# Mutating a minibinder against a bacterial DUF4258 protein

The starting design was a helical minibinder of 93 residues, and its target was a bacterial DUF4258 domain-containing protein.

Target sequence: MAEVLPLNPSPEDMARHVNRLAEDSKNVVITHHARDRMGERRITSRHLMTCLRKGRVIEGPYKAVNGDWRCTMVRAVSGMDITAAIAVNFEDDLIVVTVF

Starting binder: SLEEIFKKVVKKVEKFLEKLPKEEREKIEKELKKLQKELKKKIKEKGKSEEDEFEILIFSFFGFRKMAKNIKNPEKRREFVRAVAKALGYELN

Predicted starting complex, target first:
């Protein structure tokens, strides 16, 4: 089933897109920077995946100059807010740019 | 450094091309040359802040991912993308 992000996605559209893609962990790519920040903040891969799968968009969506979509996802997990900046293209890859 | 990272990625891509049919290999070689020129320009034009380097890495991943569309075999295409991601220092989840 091909999933297409609407031309002018709402925050809810983007959240549904990210939530759906994150169901398959093979679609999630974590940058070196994001991994370092997860270590600094003691955020596990499980925390991150829960944020991607069940979180909401708090910033964006907006189209970056390189043509990819950007947003920030948030979810309260285990008593802390997990916040992740995400880059998405037409492909099925989610790039975790950083965490907060 | 970005230059060292991209040198490693290009080396991996070039080695991978040996596995592909000639038509696919030639298309990717053309796209690779174009991407390398774009990356060199971005490195020269951007500041040296951590944020600028980040954007260049994201741009590069999407550029390599686009190249992968030239690979008809889905298993080889996936292998290509995984090799690129690993060379960029990205984690596959």
């Amino acid at each position: 089933m091909a999933e297409v992000l609407p031309l002018n996605p709402s925050p809810e559209d983007m959240a549904r897109h990210v939530n759906r893609l994150a169901e398959d962990s093979k679609n999630v790519v974590i940058t070196h920077h994001a991994r370092d920040r997860m270590g600094e903040r003691r955020i596990t891969s499980r925390h991150l995946m829960t944020c991607l799968r069940k979180g909401r968009v708090i910033e964006g969506p907006y189209k970056a100059v390189n043509g990819d979509w950007r947003c920030t996802m948030v979810r309260a997990v285990s008593g802390m807010d997990i916040t992740a900046a995400i880059a998405v293209n037409f492909e099925d890859d989610l790039i975790v740019v950083t965490v907060f | 450094s970005l230059e060292e990272i991209f040198k490693k990625v290009v080396k991996k891509v070039e080695k991978f091309l040996e596995k592909l049919p000639k038509e696919e290999r030639e298309k990717i070689e053309k796209e690779l040359k174009k991407l390398q020129k774009e990356l060199k320009k971005k490195i020269k034009e951007k500041g040296k802040s951590e944020e600028d380097e980040f954007e260049i890495l994201i741009f590069s991943f999407f550029g390599f991912r686009k190249m992968a569309k030239n690979i008809k075999n889905p298993e080889k295409r996936r292998e290509f993308v995984r090799a690129v991601a690993k060379a960029l220092g990205y984690e596959l989840n």

All structures and outcomes here were computed rather than measured, so real binding may differ.

The binder sat on the target mainly through its third helix. From there, Phe54 lay against target Thr31, His33 and Val97, and Phe59 against target Asn66. Binder Phe61 and Phe62 flanked target Ile95, while binder Glu55 and Arg65 formed salt bridges with target Arg70 and Asp93, respectively.

On the binder's fourth helix, Arg78 rested against target Lys26. The C-terminal loop ran along a target strand, with Tyr90 covering target Val29 and Thr31, and Glu91 and Asn93 making backbone hydrogen bonds to target Ile30 and Val28.

Each round mutated the incumbent, meaning the best binder so far, and was judged against it.

## Round 1: p.Phe61Tyr

In silico, the p.Phe61Tyr variant's affinity improved over the incumbent's. The original helix 3 phenylalanine touched target Val29, Asp93 and Ile95. Tyrosine gave up Val29 but kept the others and hydrogen-bonded to Asp93, while binder Arg65 gained a salt bridge to target Asp92. A ring tipped with a hydroxyl plausibly suited this boundary between greasy and acidic surface. The mutation was carried forward.

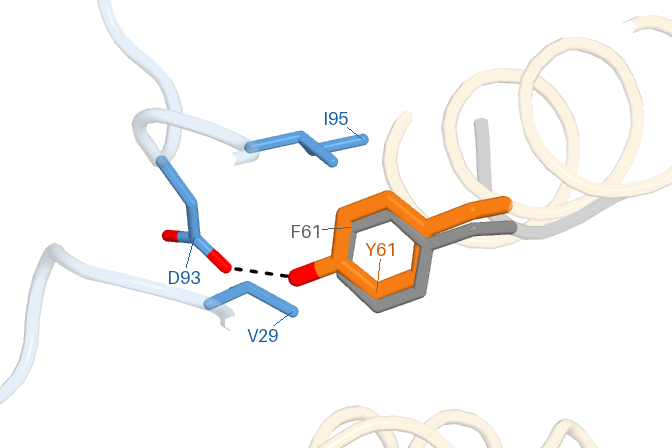
Binder p.Phe61Tyr beside target Val29, Asp93 and Ile95, with the old side chain gray, the new one orange and target residues blue. Here and below, any dashes link polar atoms that lie close in one sampled model; the description keeps to bonds found in a majority of the models.

## Round 2: p.Tyr61Phe and p.Tyr90Lys

Carrying p.Tyr61Phe and p.Tyr90Lys, the binder was predicted to bind far more weakly than the incumbent. No reliable pose emerged. The first mutation merely restored the starting residue, which had docked, so suspicion fell on Lys90. A flexible, charged chain was probably a poor substitute for the ring covering target Val29 and Thr31.

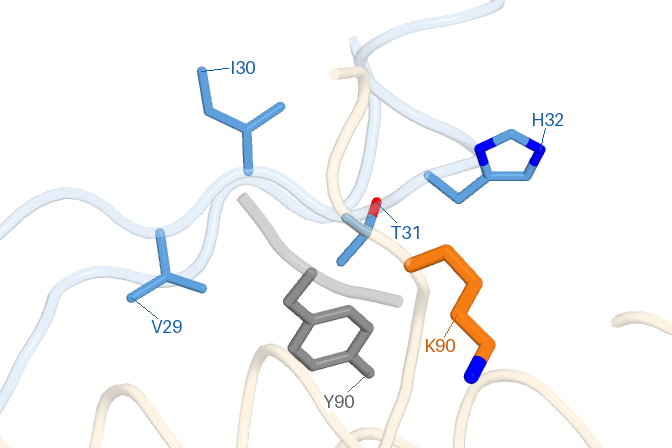
Binder p.Tyr90Lys, overlaid on the earlier pose, near target Val29, Ile30, Thr31 and His32.

## Round 3: p.Arg65Ser

The predicted outcome for p.Arg65Ser, compared with the incumbent, was a large loss. Arginine had reached from helix 3 to form salt bridges with target Asp92 and Asp93. The variant could not be placed with confidence, presumably because serine had neither the length nor the charge for that acidic loop.

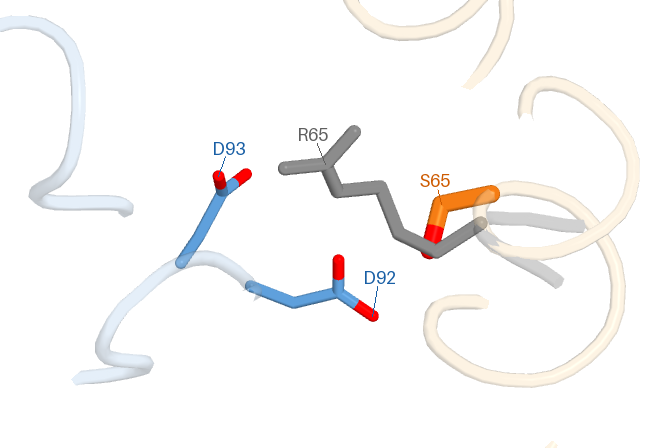
Binder p.Arg65Ser, superimposed on the earlier pose, with target Asp92 and Asp93.

## Round 4: p.Arg65Ile

The mutation p.Arg65Ile greatly weakened modelled binding to the target. Again, the docking was uncertain. Isoleucine offered more hydrocarbon than serine but nothing to pair with target Asp92 and Asp93, suggesting that bulk alone could not replace the arginine.

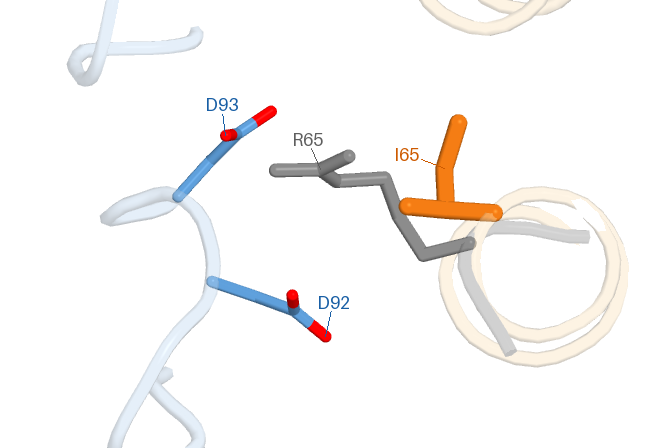
Binder p.Arg65Ile, laid over the earlier pose, next to target Asp92 and Asp93.

## Round 5: p.Glu55Asp

In silico, the p.Glu55Asp variant's affinity was on par with the incumbent's. The shorter acid on helix 3 still formed the salt bridge to target Arg70, which likely explained the tolerance. Elsewhere, binder Ile58 picked up target Ile95 and binder Arg65 lost its bridge to target Asp92. The incumbent kept Glu55.

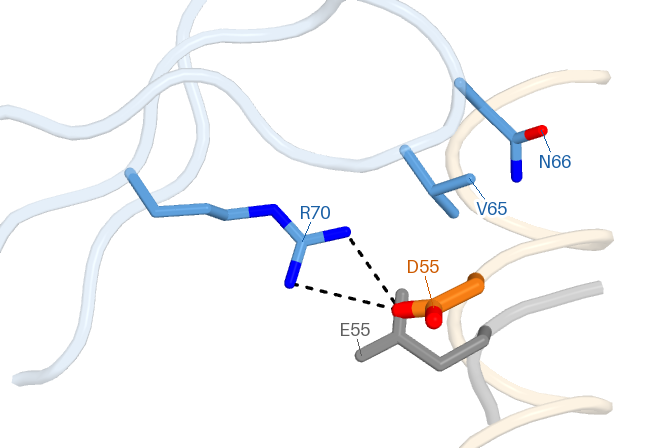
Binder p.Glu55Asp with target Val65, Asn66 and Arg70.

## Round 6: p.Phe59Ser and p.Arg65Glu

With p.Phe59Ser and p.Arg65Glu, the binder's expected binding was severely impaired relative to the incumbent. There was no trustworthy pose to inspect. Serine removed the helix 3 ring that had leaned on target Asn66, and glutamate put a negative charge where arginine had faced target Asp92 and Asp93. Since replacing Arg65 alone had been so costly, this said little about Phe59.

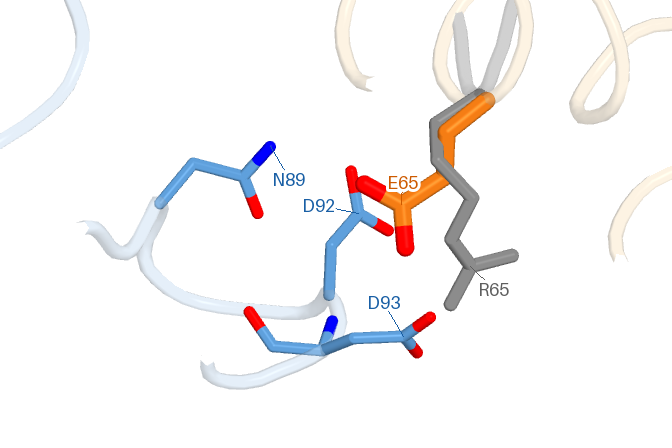
Binder p.Arg65Glu, overlaid on the earlier pose, near target Asn89, Asp92 and Asp93.

## Round 7: p.Tyr61Leu and p.Gly89Thr

The computed result for p.Tyr61Leu with p.Gly89Thr was a heavy loss against the incumbent. The model settled on no convincing arrangement. Leucine lacked the ring that had met target Ile95 and the hydroxyl that had bonded to target Asp93. Binder Gly89 only grazed target His32, but threonine might have restricted the loop's backbone. Either mutation could have been responsible.

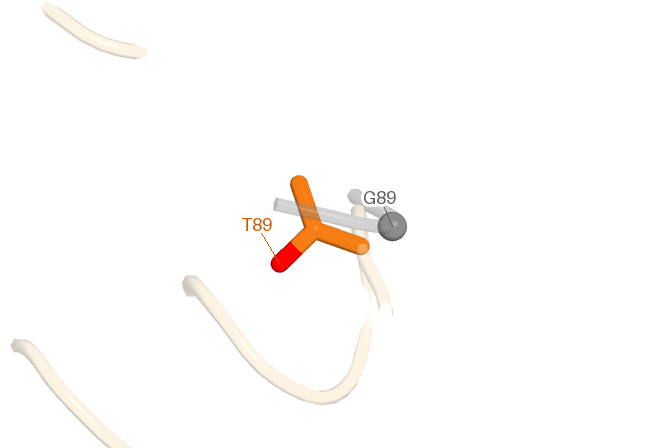
Binder p.Gly89Thr, superimposed on the earlier pose, with no target residue near enough to draw.

## Round 8: p.Glu91Ala

The mutation p.Glu91Ala weakened predicted binding. Alanine kept the binder loop's backbone hydrogen bond to target Ile30, but lost the packing against that residue and the salt bridge to target Arg35. The backbone pairing apparently benefited from a longer, polar side chain able to reach Arg35.

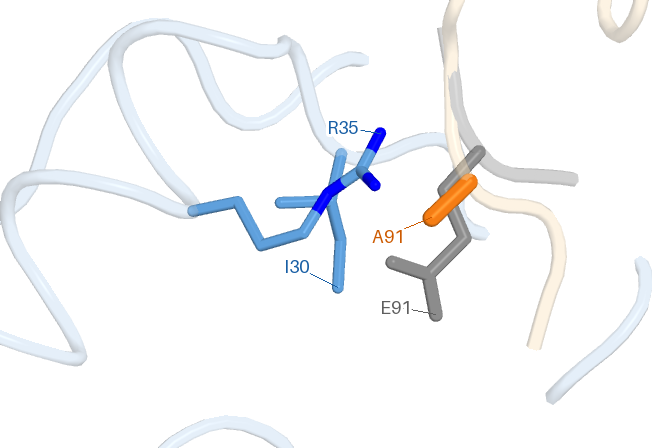
Binder p.Glu91Ala beside target Ile30 and Arg35.

## Round 9: p.Tyr61Asp

In silico, the p.Tyr61Asp variant's affinity fell far below the incumbent's. Its placement was unreliable. Aspartate would have removed the aromatic cover from target Ile95 and brought a like charge toward target Asp93, tyrosine's hydrogen-bond partner. Both effects probably hurt.

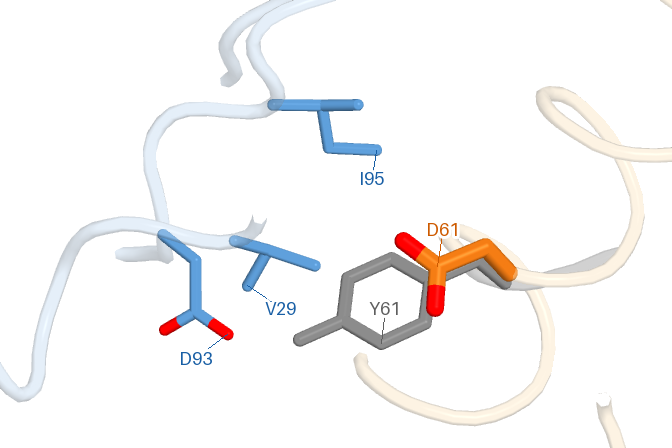
Binder p.Tyr61Asp, laid over the earlier pose, with target Val29, Asp93 and Ile95.

## Round 10: p.Arg78Lys

Carrying p.Arg78Lys, the binder was predicted to bind less well than the incumbent. The helix 4 arginine had packed against target Lys26 despite their like charges, and the variant gave no dependable pose. Lysine may have kept the repulsion without a flat group to pack with, though the contacts did not settle this.

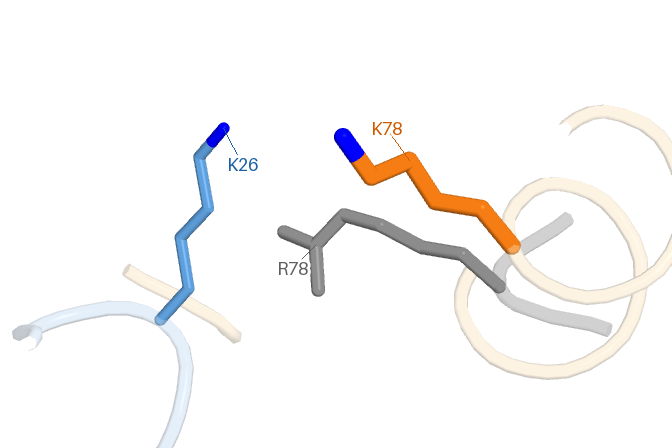
Binder p.Arg78Lys next to target Lys26.

## Round 11: p.Arg65Gly and p.Tyr90Phe

For p.Arg65Gly with p.Tyr90Phe, the modelled outcome was a large loss relative to the incumbent. No credible complex was found. Glycine removed the side chain serving target Asp92 and Asp93 and could have loosened helix 3. Phenylalanine retained a ring for target Val29 and Thr31, but its own effect could not be separated from that of losing Arg65.

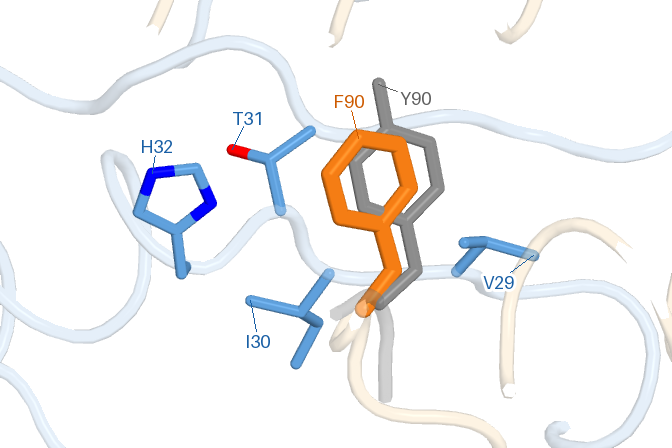
Binder p.Tyr90Phe among target Val29, Ile30, Thr31 and His32.

## Round 12: p.Glu55Thr

The mutation p.Glu55Thr sharply weakened computed binding. It left the pose in doubt. Threonine could not form the salt bridge to target Arg70 that both glutamate and aspartate had made, so charge seemed to matter more than length. Its branched side chain might also have suited the helix less well.

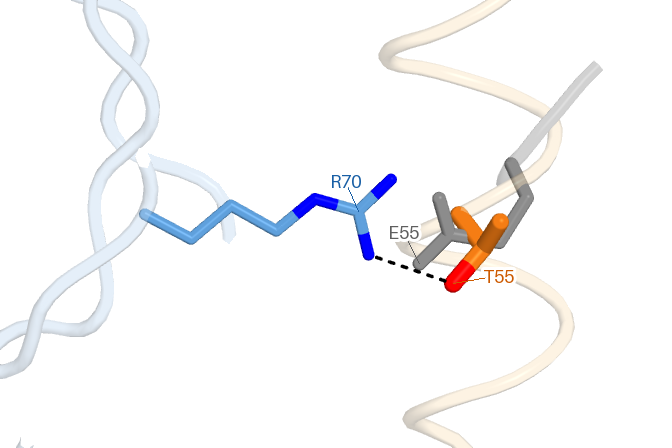
Binder p.Glu55Thr facing target Arg70.

## Round 13: p.Phe54His

In silico, the p.Phe54His variant's affinity improved greatly over the incumbent's. On helix 3, phenylalanine had touched target His33 and Val97, whereas histidine touched only His33. Binder Glu91 also regained packing against target Arg35. These changes did not explain so large a gain, although a smaller side chain may have fitted more comfortably. This variant became the incumbent.

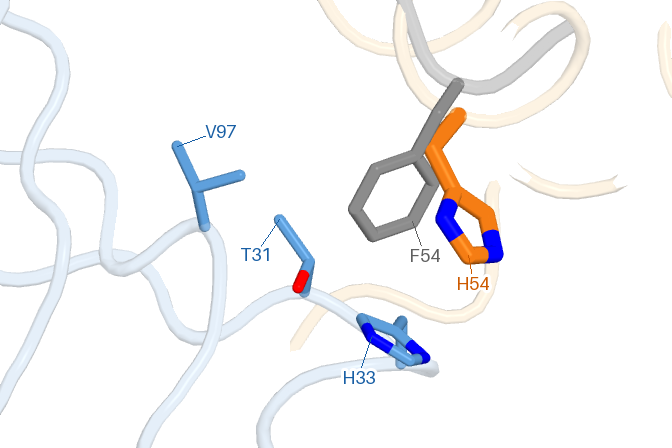
Binder p.Phe54His with target Thr31, His33 and Val97.

## Round 14: p.Lys42Arg and p.Tyr90Trp

With p.Lys42Arg and p.Tyr90Trp, the binder showed better predicted binding than the incumbent. On helix 2, lysine had hardly reached target Asn66, but arginine hydrogen-bonded to it. In the loop, the larger tryptophan ring kept target Val29 and Thr31 and added His32. Binder His54 also gained packing on target Thr31 and a hydrogen bond to the backbone of target Val97. Either mutation could have helped, and both were carried forward.

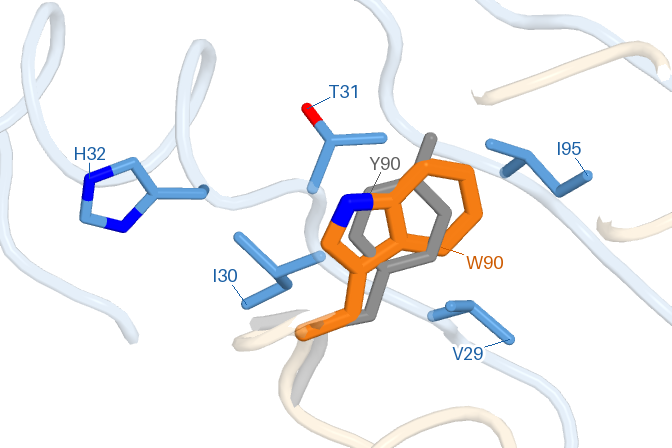
Binder p.Tyr90Trp against target Val29, Ile30, Thr31, His32 and Ile95.

## Round 15: p.His54Leu and p.Glu91Gln

The expected outcome for p.His54Leu with p.Glu91Gln, against the incumbent, was a wash. Leucine kept target Thr31 and His33 and traded the backbone hydrogen bond at Val97 for packing. Glutamine preserved the backbone pairing with target Ile30, replaced the Arg35 salt bridge with a hydrogen bond, and packed against both. Binder Trp90 added contacts with target His32 and Ile95. The exchanges seemed to balance, and neither mutation was kept.

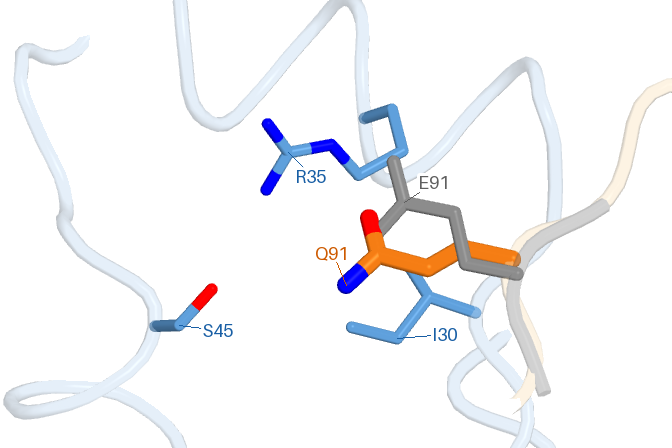
Binder p.Glu91Gln near target Ile30, Arg35 and Ser45.

## Round 16: p.Arg78His and p.Glu91Gln

Together, p.Arg78His and p.Glu91Gln left predicted binding about where it was. Histidine, also flat, still packed on target Lys26 but lacked the backbone hydrogen bond that arginine now made there. Glutamine again hydrogen-bonded to target Arg35. Binder Tyr61 lost target Asp93, while binder Phe62 gained it along with target Ala87 and Val88, perhaps compensating. The incumbent stayed.

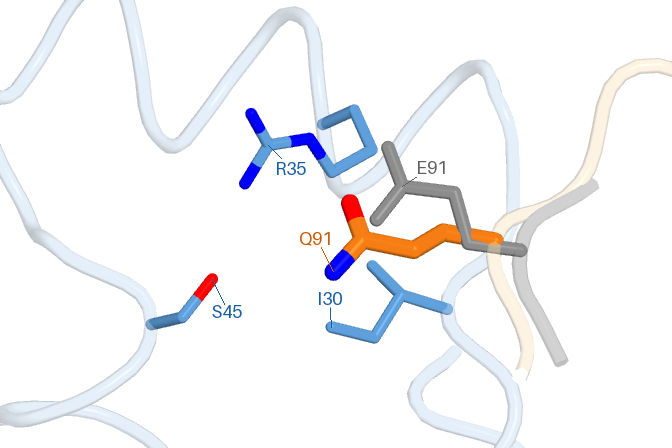
Binder p.Glu91Gln with target Ile30, Arg35 and Ser45.

## Round 17: p.His54Leu and p.Asn93Gln

In silico, the variant with p.His54Leu and p.Asn93Gln roughly matched the incumbent's affinity. Leucine again packed on target Thr31, His33 and Val97. At the binder's C-terminus, asparagine had hydrogen-bonded to target Ser25 and touched Lys26. Glutamine instead lay against target Ser25, Val28 and Ile30, with a backbone hydrogen bond to Val28. The tail apparently had more than one workable placement, and neither mutation was adopted.

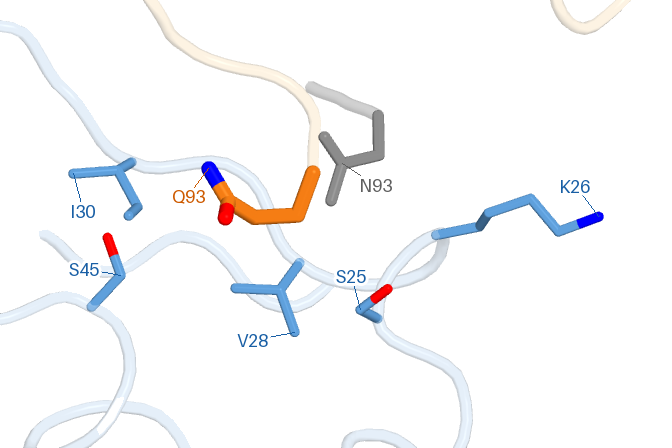
Binder p.Asn93Gln beside target Ser25, Lys26, Val28, Ile30 and Ser45.

## The best design and what the target wants

The best design came from round 14 and carried p.Lys42Arg, p.Phe54His, p.Phe61Tyr and p.Tyr90Trp. It had a confidently modelled interface and far better predicted binding than the start.

Final binder: SLEEIFKKVVKKVEKFLEKLPKEEREKIEKELKKLQKELKKRIKEKGKSEEDEHEILIFSYFGFRKMAKNIKNPEKRREFVRAVAKALGWELN

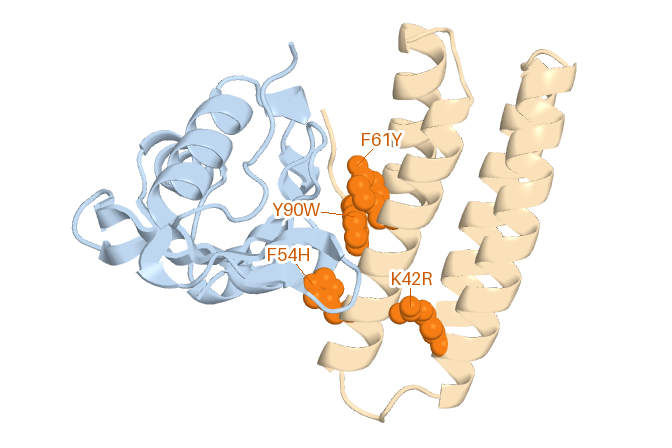
The whole final complex, with the target pale blue, the binder pale orange and side chains that differ from the start as orange spheres.

On helix 3, the predictions favored complementary charges: arginine at binder position 65 for target Asp92 and Asp93, and either acid at 55 for target Arg70. Position 61 did best with tyrosine, spanning target Ile95 and Asp93. Position 54 preferred histidine to phenylalanine, and leucine held level in paired mutations, so size may have mattered more than polarity. Binder Ile58, Phe59 and Phe62 supplied further packing, though none was tested alone.

In the binder's loop, the predictions favored an aromatic at 90 over target Val29 and Thr31, with tryptophan improving matters alongside Arg42 on helix 2. Position 91 wanted a long polar side chain for target Arg35, either glutamate or, in combinations, glutamine. Against target Lys26, position 78 worked with arginine or, in one pairing, histidine.

The changes to avoid, by these predictions, were replacing binder Arg65, removing the acid at 55, putting aspartate at 61 or lysine at 78 or 90, and trimming 91 to alanine.